Designing an antibody against a charged patch on a Bosea cupin

How do you grip a surface made mostly of loops, where acidic side chains lie near arginines and exposed backbone? Polar groups give up water when buried, so a binder must offer them suitable partners. That is the problem at this site on a cupin type-2 domain-containing protein from an unclassified Bosea.

The target sequence: MRVIQPNSELEKWREGVLTSMRISAVVGSHQLCIFEQLCQPGLGAPMHAHTVEEILEVVEGQAEIRIEDEVMSVLPNQSVIVPAGSRHGFTNSGAGTLKVRATLASPVFEASYDDSEEVKRRYSPDAPP

The starting antibody Fv: VH: EVQLVESGGGLVQPGGSLRLSCAASGFTFSDYNIHWVRQAPGKGLEWVAVIYLANGNTAYADSVKGRFTISADTSKNTAYLQMNSLRAEDTAVYYCARNSKPLTSRLAYWGQGTLVTVSS VL: DIQMTQSPSSLSASVGDRVTITCRASQDIRNELAWYQQKPGKAPKLLIYSASKLRSGVPSRFSGSGSGTDFTLTISSLQPEDFATYYCQQWFSKPYTFGQGTKVEIK

A model of the two together, with the target as the first chain:
């Protein structure tokens, strides 16, 4: 059994959004990845989709989360299941920092953002930095 | 090269049934959504249905809900539109279309269309 | 359902003209709008996504703008190959409705 130590480094994912990859193929996961994002008020993730299921948990703060046609306010200790292939996004709807934890049913991060023609990939052993 | 080829159109009487096929090639089929869009002669485009190949979820326009069923056979890289209880207003060219990148909100690839005529 | 209303329904223009087509949504759709071009007997061709993003390979004379309920497609200098019917489509909620189309004809 190997204990995975927390990575203290944060990646600037986009303006006002910092990401910490917790578990991925880089540390030996074969089926899942888990990451956390810190989002400033009004910021978050624009609409995008994954080819795999995602669980989004609000750890701290308040999020407005959209999955397809539905929009819900999500509070700490609440989670949503984003079906594979469903367009979704979220914003920090609170006054402080939003912390979300995401689990993907893939050992790497891949996302197709509505505002880009490129697939975003991270934490793949074969992907460039 | 991405290709989508529709087939199965034809003449059918009101109340009849028809199944359209959309044969896909040149991409990883299960990573994308397949949409059906129709265009009545001389009219505009109307979105009909979608299947999310990653999870099997479907959705329909109100005008066809309960009468049309979208499905897919991933082993054949083919999507289908089963059309039941056909009406004269269902007469149209039917296109299948695919999103630009996996699961994105735009239709970048279209087939050539197949004509369905519903007439006595 | 979200209604998409295009204006004008048709227009006549000459090569070199600036052409503006508008699309209005019956509710706020943020930036979730695509524009398509269709020529007679052909399938539609994607031009613009996310209201203002040009699809790769589409000429830069095409541009899109707007957010919320009001959107505009602009062709800065009309070319012979641009005579076609143009459609907007919203991606905010199902059904993903199209506008009724705008026919751009040679004058």
């Amino acid at each position: 059994m190997r204990v995975i130590q927390p990575n203290s480094e944060l990646e600037k994912w986009r303006e006002g959004v910092l990401t910490s990859m917790r578990i991925s193929a880089v540390v030996g996961s074969h089926q899942l990845c888990i990451f956390e994002q810190l989002c400033q008020p009004g910021l978050g993730a624009p609409m995008h989709a994954h080819t795999v299921e995602e669980i989004l948990e609000v750890v701290e703060g308040q999020a407005e989360i959209r999955i397809e046609d539905e929009v819900m306010s999500v509070l700490p200790n609440q989670s949503v299941i984003v079906p594979a292939g469903s367009r979704h996004g979220f914003t920090n709807s609170g006054a402080g920092t939003l912390k979300v934890r995401a689990t993907l049913a893939s050992p790497v991060f891949e996302a197709s953002y509505d505002d880009s023609e490129e697939v975003k990939r991270r934490y793949s052993p074969d992907a460039p930095p | 090269e991405v290709q989508l080829v529709e087939s199965g159109g034809g003449l059918v009487q009101p109340g009849g049934s028809l199944r359209l096929s959309c044969a896909a090639s040149g991409f990883t089929f299960s990573d994308y959504n397949i949409h059906w869009v129709r265009q009545a002669p001389g009219k505009g485009l109307e979105w009909v249905a979608v299947i999310y190949l990653a999870n099997g979820n479907t959705a329909y326009a109100d005008s066809v809900k309960g009468r049309f069923t979208i499905s897919a056979d991933t082993s054949k890289n083919t999507a289908y539109l089963q059309m039941n209880s056909l009406r004269a207003e269902d007469t149209a060219v039917y296109y299948c279309a695919r999103n630009s990148k996996p699961l994105t909100s735009r239709l970048a690839y279209w087939g050539q269309g197949t004509l369905v005529t519903v007439s006595s | 359902d979200i209604q998409m209303t295009q204006s004008p329904s048709s227009l006549s223009a000459s090569v070199g003209d600036r052409v503006t087509i508008t699309c209005r949504a019956s509710q706020d759709i943020r930036n979730e709008l695509a524009w398509y071009q269709q020529k007679p007997g052909k399938a539609p061709k994607l031009l613009i996504y996310s209201a203002s993003k040009l699809r790769s390979g589409v000429p830069s004379r095409f541009s899109g703008s707007g957010s919320g309920t009001d959107f505009t497609l602009t062709i800065s200098s009309l070319q012979p190959e641009d005579f076609a019917t143009y459609y907007c489509q919203q991606w905010f909620s199902k059904p993903y409705t199209f506008g009724q189309g705008t026919k751009v004809e040679i004058k």

Nothing here is measured in a lab: every structure and outcome comes from a computational prediction. Numbering runs sequentially along each chain. Each mutant is compared with the parent sequence, meaning the best design so far.

Q: Heavy-chain Arg106 hydrogen-bonds to the backbone of target Asp114 and Ser116. What does Arg106 to Tyr do?

A: It is predicted to diminish binding sharply, and no reliable complex emerges. Tyrosine probably cannot replace arginine's spread of hydrogen-bond donors along this acidic loop.

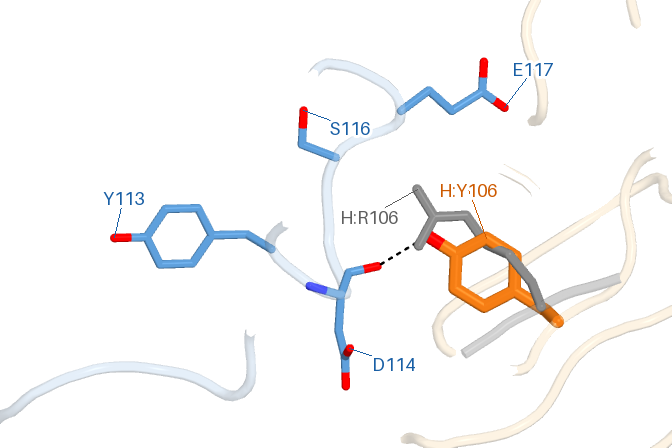
Heavy-chain Arg106 to Tyr near target Asp114 and Ser116, with the old side chain gray, the new one orange and target residues blue. In every panel, a dashed line is a polar contact in that particular model; the text goes by what most predictions agree on, which may be fewer bonds.

Q: Light-chain Glu32 forms salt bridges with target Arg66 and Arg87, Lys53 grazes target Asp115, and Ser56 bonds through its backbone to target Glu117. What about Glu32 to Ile, Lys53 to Asn and Ser56 to Tyr together?

A: Predicted binding falls steeply, with no trustworthy placement of the antibody. Losing the acid between the arginines is a plausible cause, though the substitutions cannot be separated.

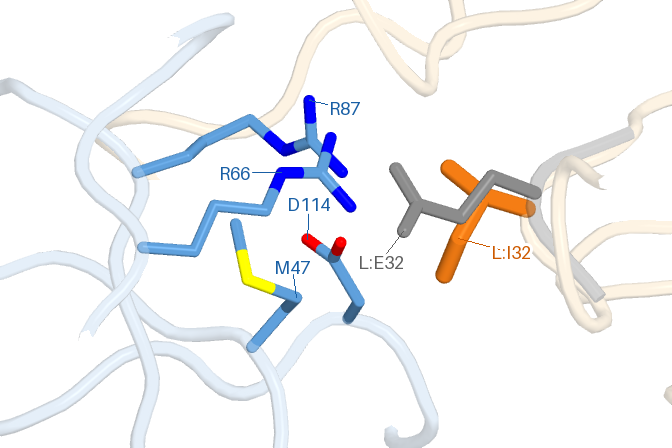
Light-chain Glu32 to Ile, overlaid on the parent's pose near target Arg66 and Arg87.

Q: Heavy-chain Tyr52 hydrogen-bonds to target Glu68 and rests against it and Gly85. How does Tyr52 to Trp fare?

A: This mutant is predicted to boost binding and becomes the parent sequence. Tryptophan keeps the Glu68 contacts, and heavy-chain Asn55 now meets target Pro83, although light-chain Lys94 loses its salt bridge to Glu68. The larger ring may settle the neighboring loop differently.

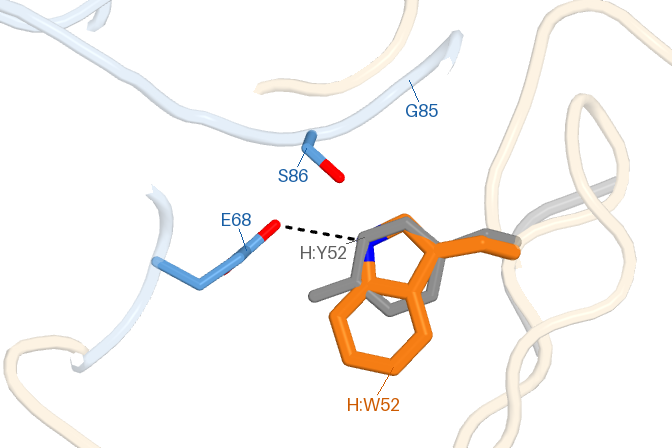
Heavy-chain Tyr52 to Trp beside target Glu68 and Gly85.

Q: Light-chain Phe92 lies against target Arg66 and bonds to it through the backbone. What follows from Phe92 to Gly?

A: The change is predicted to diminish binding greatly, leaving the docking uncertain. Glycine removes the ring against the arginine and may also loosen the loop.

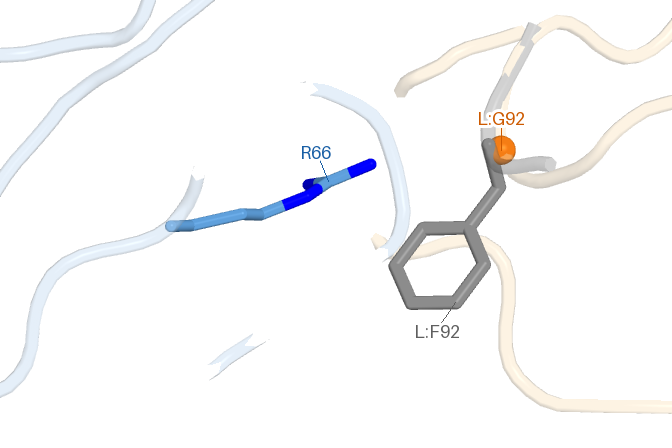
Light-chain Phe92 to Gly beside target Arg66.

Q: The backbone of heavy-chain Pro102 hydrogen-bonds to target Ser112. What happens with Pro102 to His?

A: Predicted binding holds level, so proline stays. Histidine bonds to Ser112 and touches target Thr51 and Val119, but heavy-chain Lys101 loses its hold on target Glu117. Gains and losses may cancel.

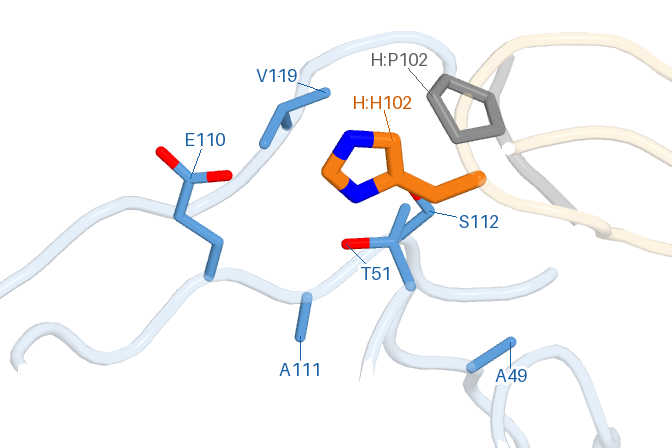
Heavy-chain Pro102 to His among target Thr51, Ser112 and Val119.

Q: Heavy-chain Lys101 bonds to the backbone of target Glu117, light-chain Arg55 brushes that residue, and light-chain Ser93 touches target Asp69. What do Lys101 to Asn, Arg55 to Lys and Ser93 to Met do?

A: Together they are predicted to boost binding, and all three carry forward. Asn101 bonds to the backbone of both target Ser116 and Glu117, and light-chain Ser56 gains a bond to Glu117. Lys55 and Met93 keep the old contacts. The amide may suit this backbone, but the credit is shared.

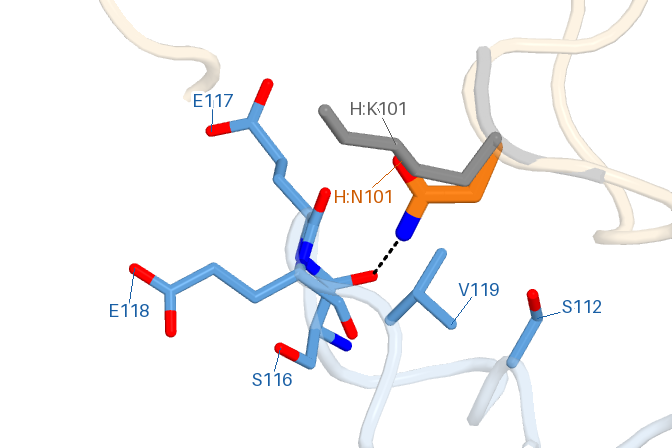
Heavy-chain Lys101 to Asn near target Ser116 and Glu117.

Q: Heavy-chain Leu103 sits against target Ala49, Thr51 and Gly85. What is the effect of Leu103 to Ala?

A: The substitution is predicted to boost binding and joins the parent sequence. Alanine touches only Gly85, while light-chain Tyr49 gains a bond to the backbone of target Glu117. Leucine may have been crowding the site.

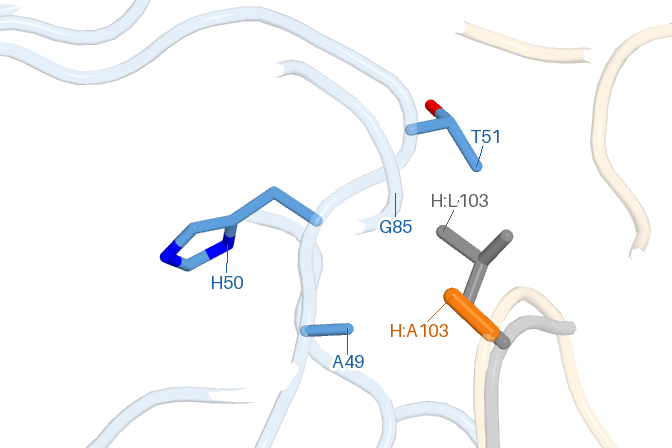
Heavy-chain Leu103 to Ala near target Ala49, Thr51 and Gly85.

Q: Heavy-chain Asn55 touches target Pro83 and bonds to the Ala84 backbone. Light-chain Glu32 pairs with target Arg66 and Arg87, and light-chain Lys55 skims target Glu117. What about Asn55 to Thr, Glu32 to Asp and Lys55 to Gln?

A: This mutant is predicted to diminish binding severely. Asp32 keeps the salt bridges and Gln55 bonds to Glu117, but Thr55 loses the Ala84 bond, and heavy-chain Ser105 loses its bond to target Asp114. The shorter side chains may shift the fit, though neither is tested alone.

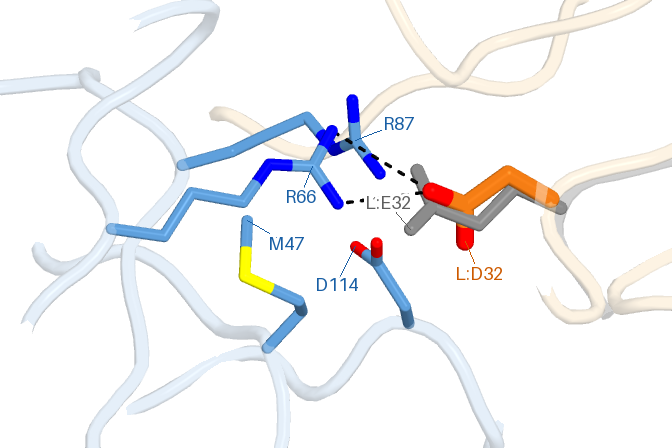
Light-chain Glu32 to Asp beside target Arg66 and Arg87.

Q: Heavy-chain Trp52 bonds to target Glu68, light-chain Ser50 to the target Asp114 backbone, and light-chain Phe92 to target Arg66. How do Trp52 to Thr, Ser50 to Asn and Phe92 to Tyr fare?

A: The combination is predicted to diminish binding. Asn50 keeps its bond and Tyr92 adds a backbone bond to target Arg87, but Thr52 touches only target Gly85. Losing the Glu68 contact is one likely contributor.

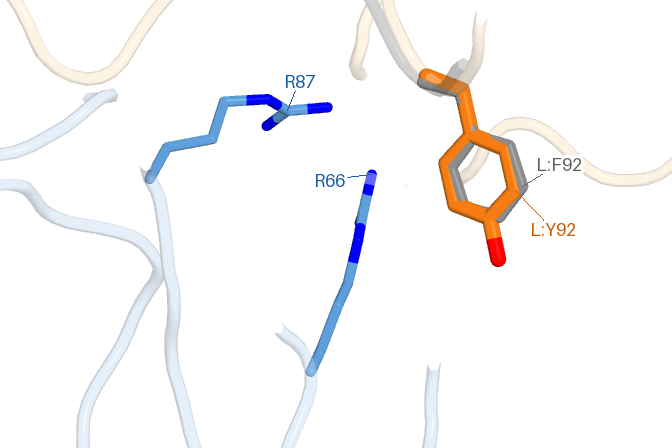
Light-chain Phe92 to Tyr near target Arg66 and Arg87.

Q: Heavy-chain Asp31 touches target Thr51, heavy-chain Asn101 bonds to target Ser116 and Glu117, and light-chain Lys94 pairs with target Asp69. What comes of Asp31 to Ser, Asn101 to Gly and Lys94 to Glu?

A: A large predicted loss of binding follows, with no dependable complex. Glycine removes the amide, and glutamate would put like charge beside Asp69. Either could contribute.

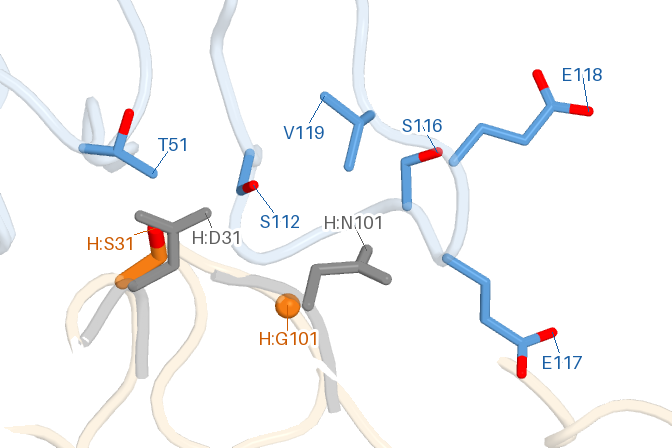
Heavy-chain Asn101 to Gly and Asp31 to Ser, overlaid on the parent's pose near target Thr51, Ser116 and Glu117.

Q: Heavy-chain Asn55 meets target Pro83 and the Ala84 backbone. What does Asn55 to Phe do?

A: It is predicted to diminish binding strongly. The ring touches Pro83 but cannot make the Ala84 hydrogen bond, and heavy-chain Pro102 loses its bond to target Ser112. Greasy contact seems a poor replacement here.

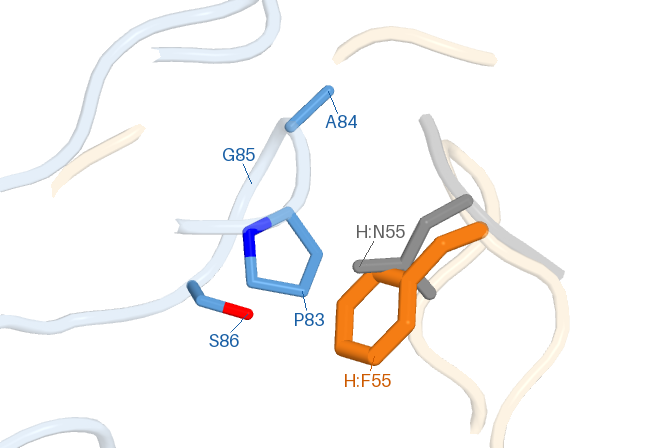
Heavy-chain Asn55 to Phe beside target Pro83 and Ala84.

Q: And heavy-chain Asn55 to Asp, facing the same target residues?

A: This too is predicted to diminish binding, though less steeply. Aspartate only grazes Pro83 and Ala84. It has asparagine's shape without its donor group, suggesting that the backbone here needs a hydrogen-bond donor.

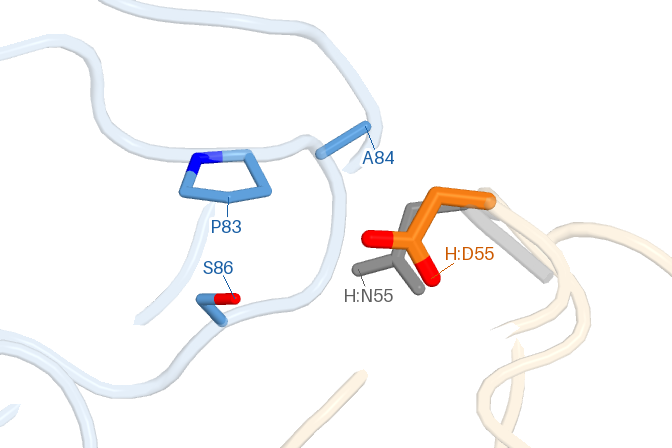
Heavy-chain Asn55 to Asp beside target Pro83 and Ala84.

Q: Heavy-chain Ala103 touches target Gly85, heavy-chain Arg106 bonds to target Asp114 and Ser116, and light-chain Lys55 brushes target Glu117. What about Ala103 to Tyr, Arg106 to Asn and Lys55 to Asn?

A: Predicted binding drops drastically, and the arrangement is unresolved. Added bulk at 103 and loss of Arg106 are both suspects, given the earlier single substitutions.

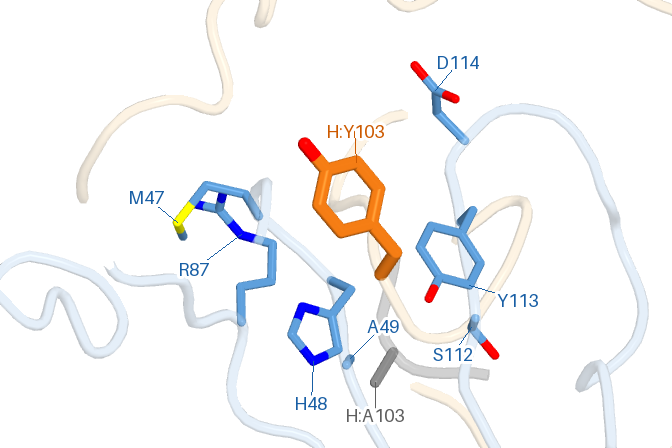
Heavy-chain Ala103 to Tyr near target Met47, Ala49 and Arg87.

Q: Light-chain Ser50 bonds to the target Asp114 backbone and touches Asp115. How does Ser50 to Tyr compare?

A: Binding is predicted to stay about the same, and serine remains. The ring lies against both aspartates, perhaps offsetting the lost hydrogen bond.

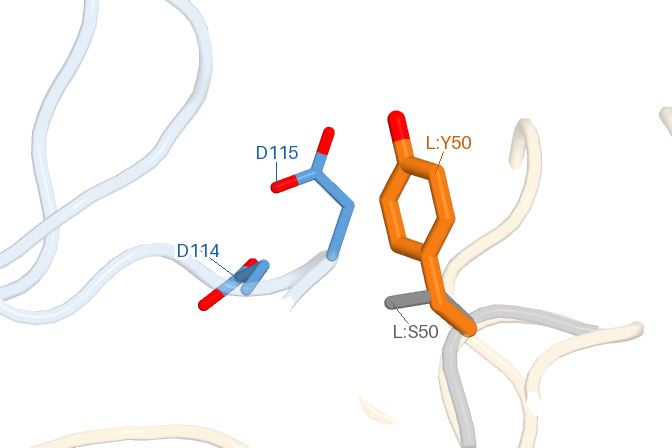
Light-chain Ser50 to Tyr beside target Asp114 and Asp115.

Q: Light-chain Arg30 sits near the like charge of target Arg66. What does Arg30 to Ser do?

A: It leaves predicted binding essentially unchanged and is not kept. Serine makes no lasting contact, so the repulsion it removes was probably minor.

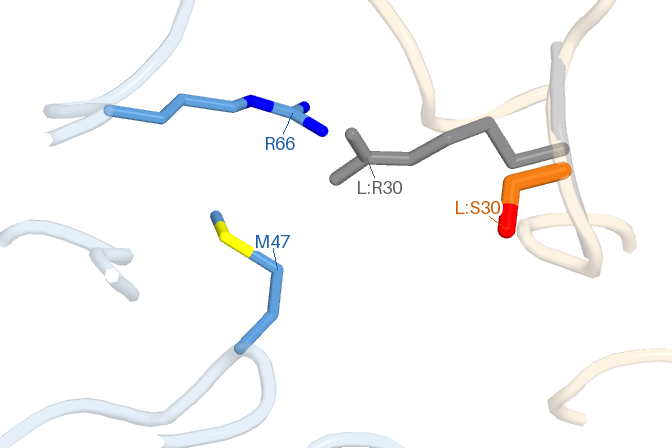
Light-chain Arg30 to Ser near target Arg66.

Q: Light-chain Ser56 bonds to target Glu117 through both backbone and side chain. What happens with Ser56 to Phe?

A: Little changes in predicted binding, so the parent sequence stands. The backbone bond survives, suggesting that the hydroxyl is dispensable.

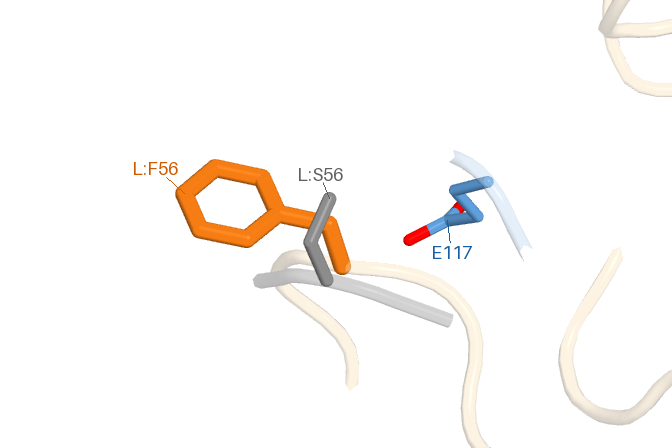
Light-chain Ser56 to Phe beside target Glu117.

Q: Heavy-chain Trp52 bonds to and rests on target Glu68. What does Trp52 to Tyr do in this background?

A: The predicted effect is neutral, and tryptophan stays. Tyrosine makes the same contacts, and light-chain Lys94 regains its Glu68 salt bridge. The contacts do not explain why tryptophan's earlier advantage fades.

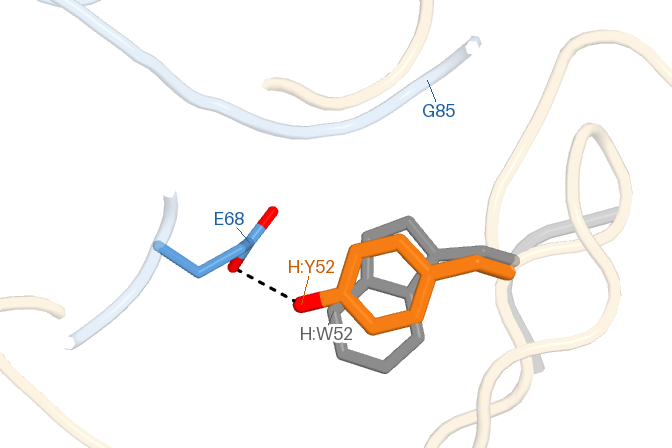
Heavy-chain Trp52 to Tyr near target Glu68 and Gly85.

The best design carries heavy-chain Tyr52 to Trp, Lys101 to Asn and Leu103 to Ala, plus light-chain Arg55 to Lys and Ser93 to Met. It is predicted to bind far better than the start, with a confidently modelled interface.

Its sequence: VH: EVQLVESGGGLVQPGGSLRLSCAASGFTFSDYNIHWVRQAPGKGLEWVAVIWLANGNTAYADSVKGRFTISADTSKNTAYLQMNSLRAEDTAVYYCARNSNPATSRLAYWGQGTLVTVSS VL: DIQMTQSPSSLSASVGDRVTITCRASQDIRNELAWYQQKPGKAPKLLIYSASKLKSGVPSRFSGSGSGTDFTLTISSLQPEDFATYYCQQWFMKPYTFGQGTKVEIK

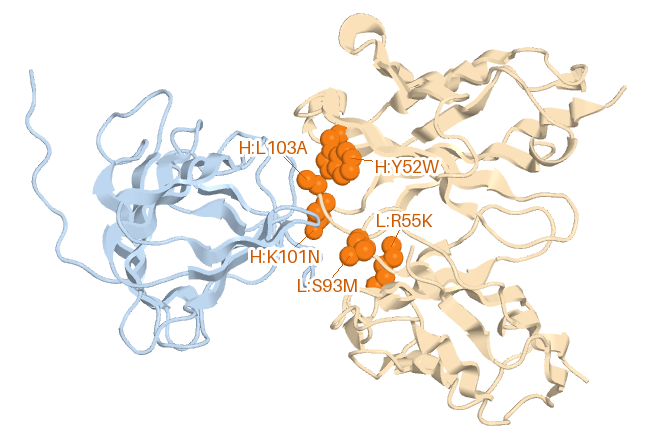
The final complex, with the target pale blue, the antibody pale orange and side chains that differ from the start as orange spheres.

So what does this target want? On the heavy chain, the predictions favor donors for its exposed backbone: Arg106 for target Asp114 and Ser116, Asn55 for target Ala84 and, less certainly, Asn101 for target Ser116 and Glu117. They also favor a small residue at 103 and a hydrogen-bonding aromatic at 52, facing target Glu68.

On the light chain, they favor keeping the ring at 92 against target Arg66. Glu32 between target Arg66 and Arg87, and Lys94 beside target Asp69, also look worth keeping, although neither is changed alone. Light-chain 30, 50 and 56 and heavy-chain 102 appear more tolerant. The predictions argue against bulk at heavy-chain 103, glycine at light-chain 92, and replacing heavy-chain Asn55 or Arg106 with side chains that cannot make their backbone bonds.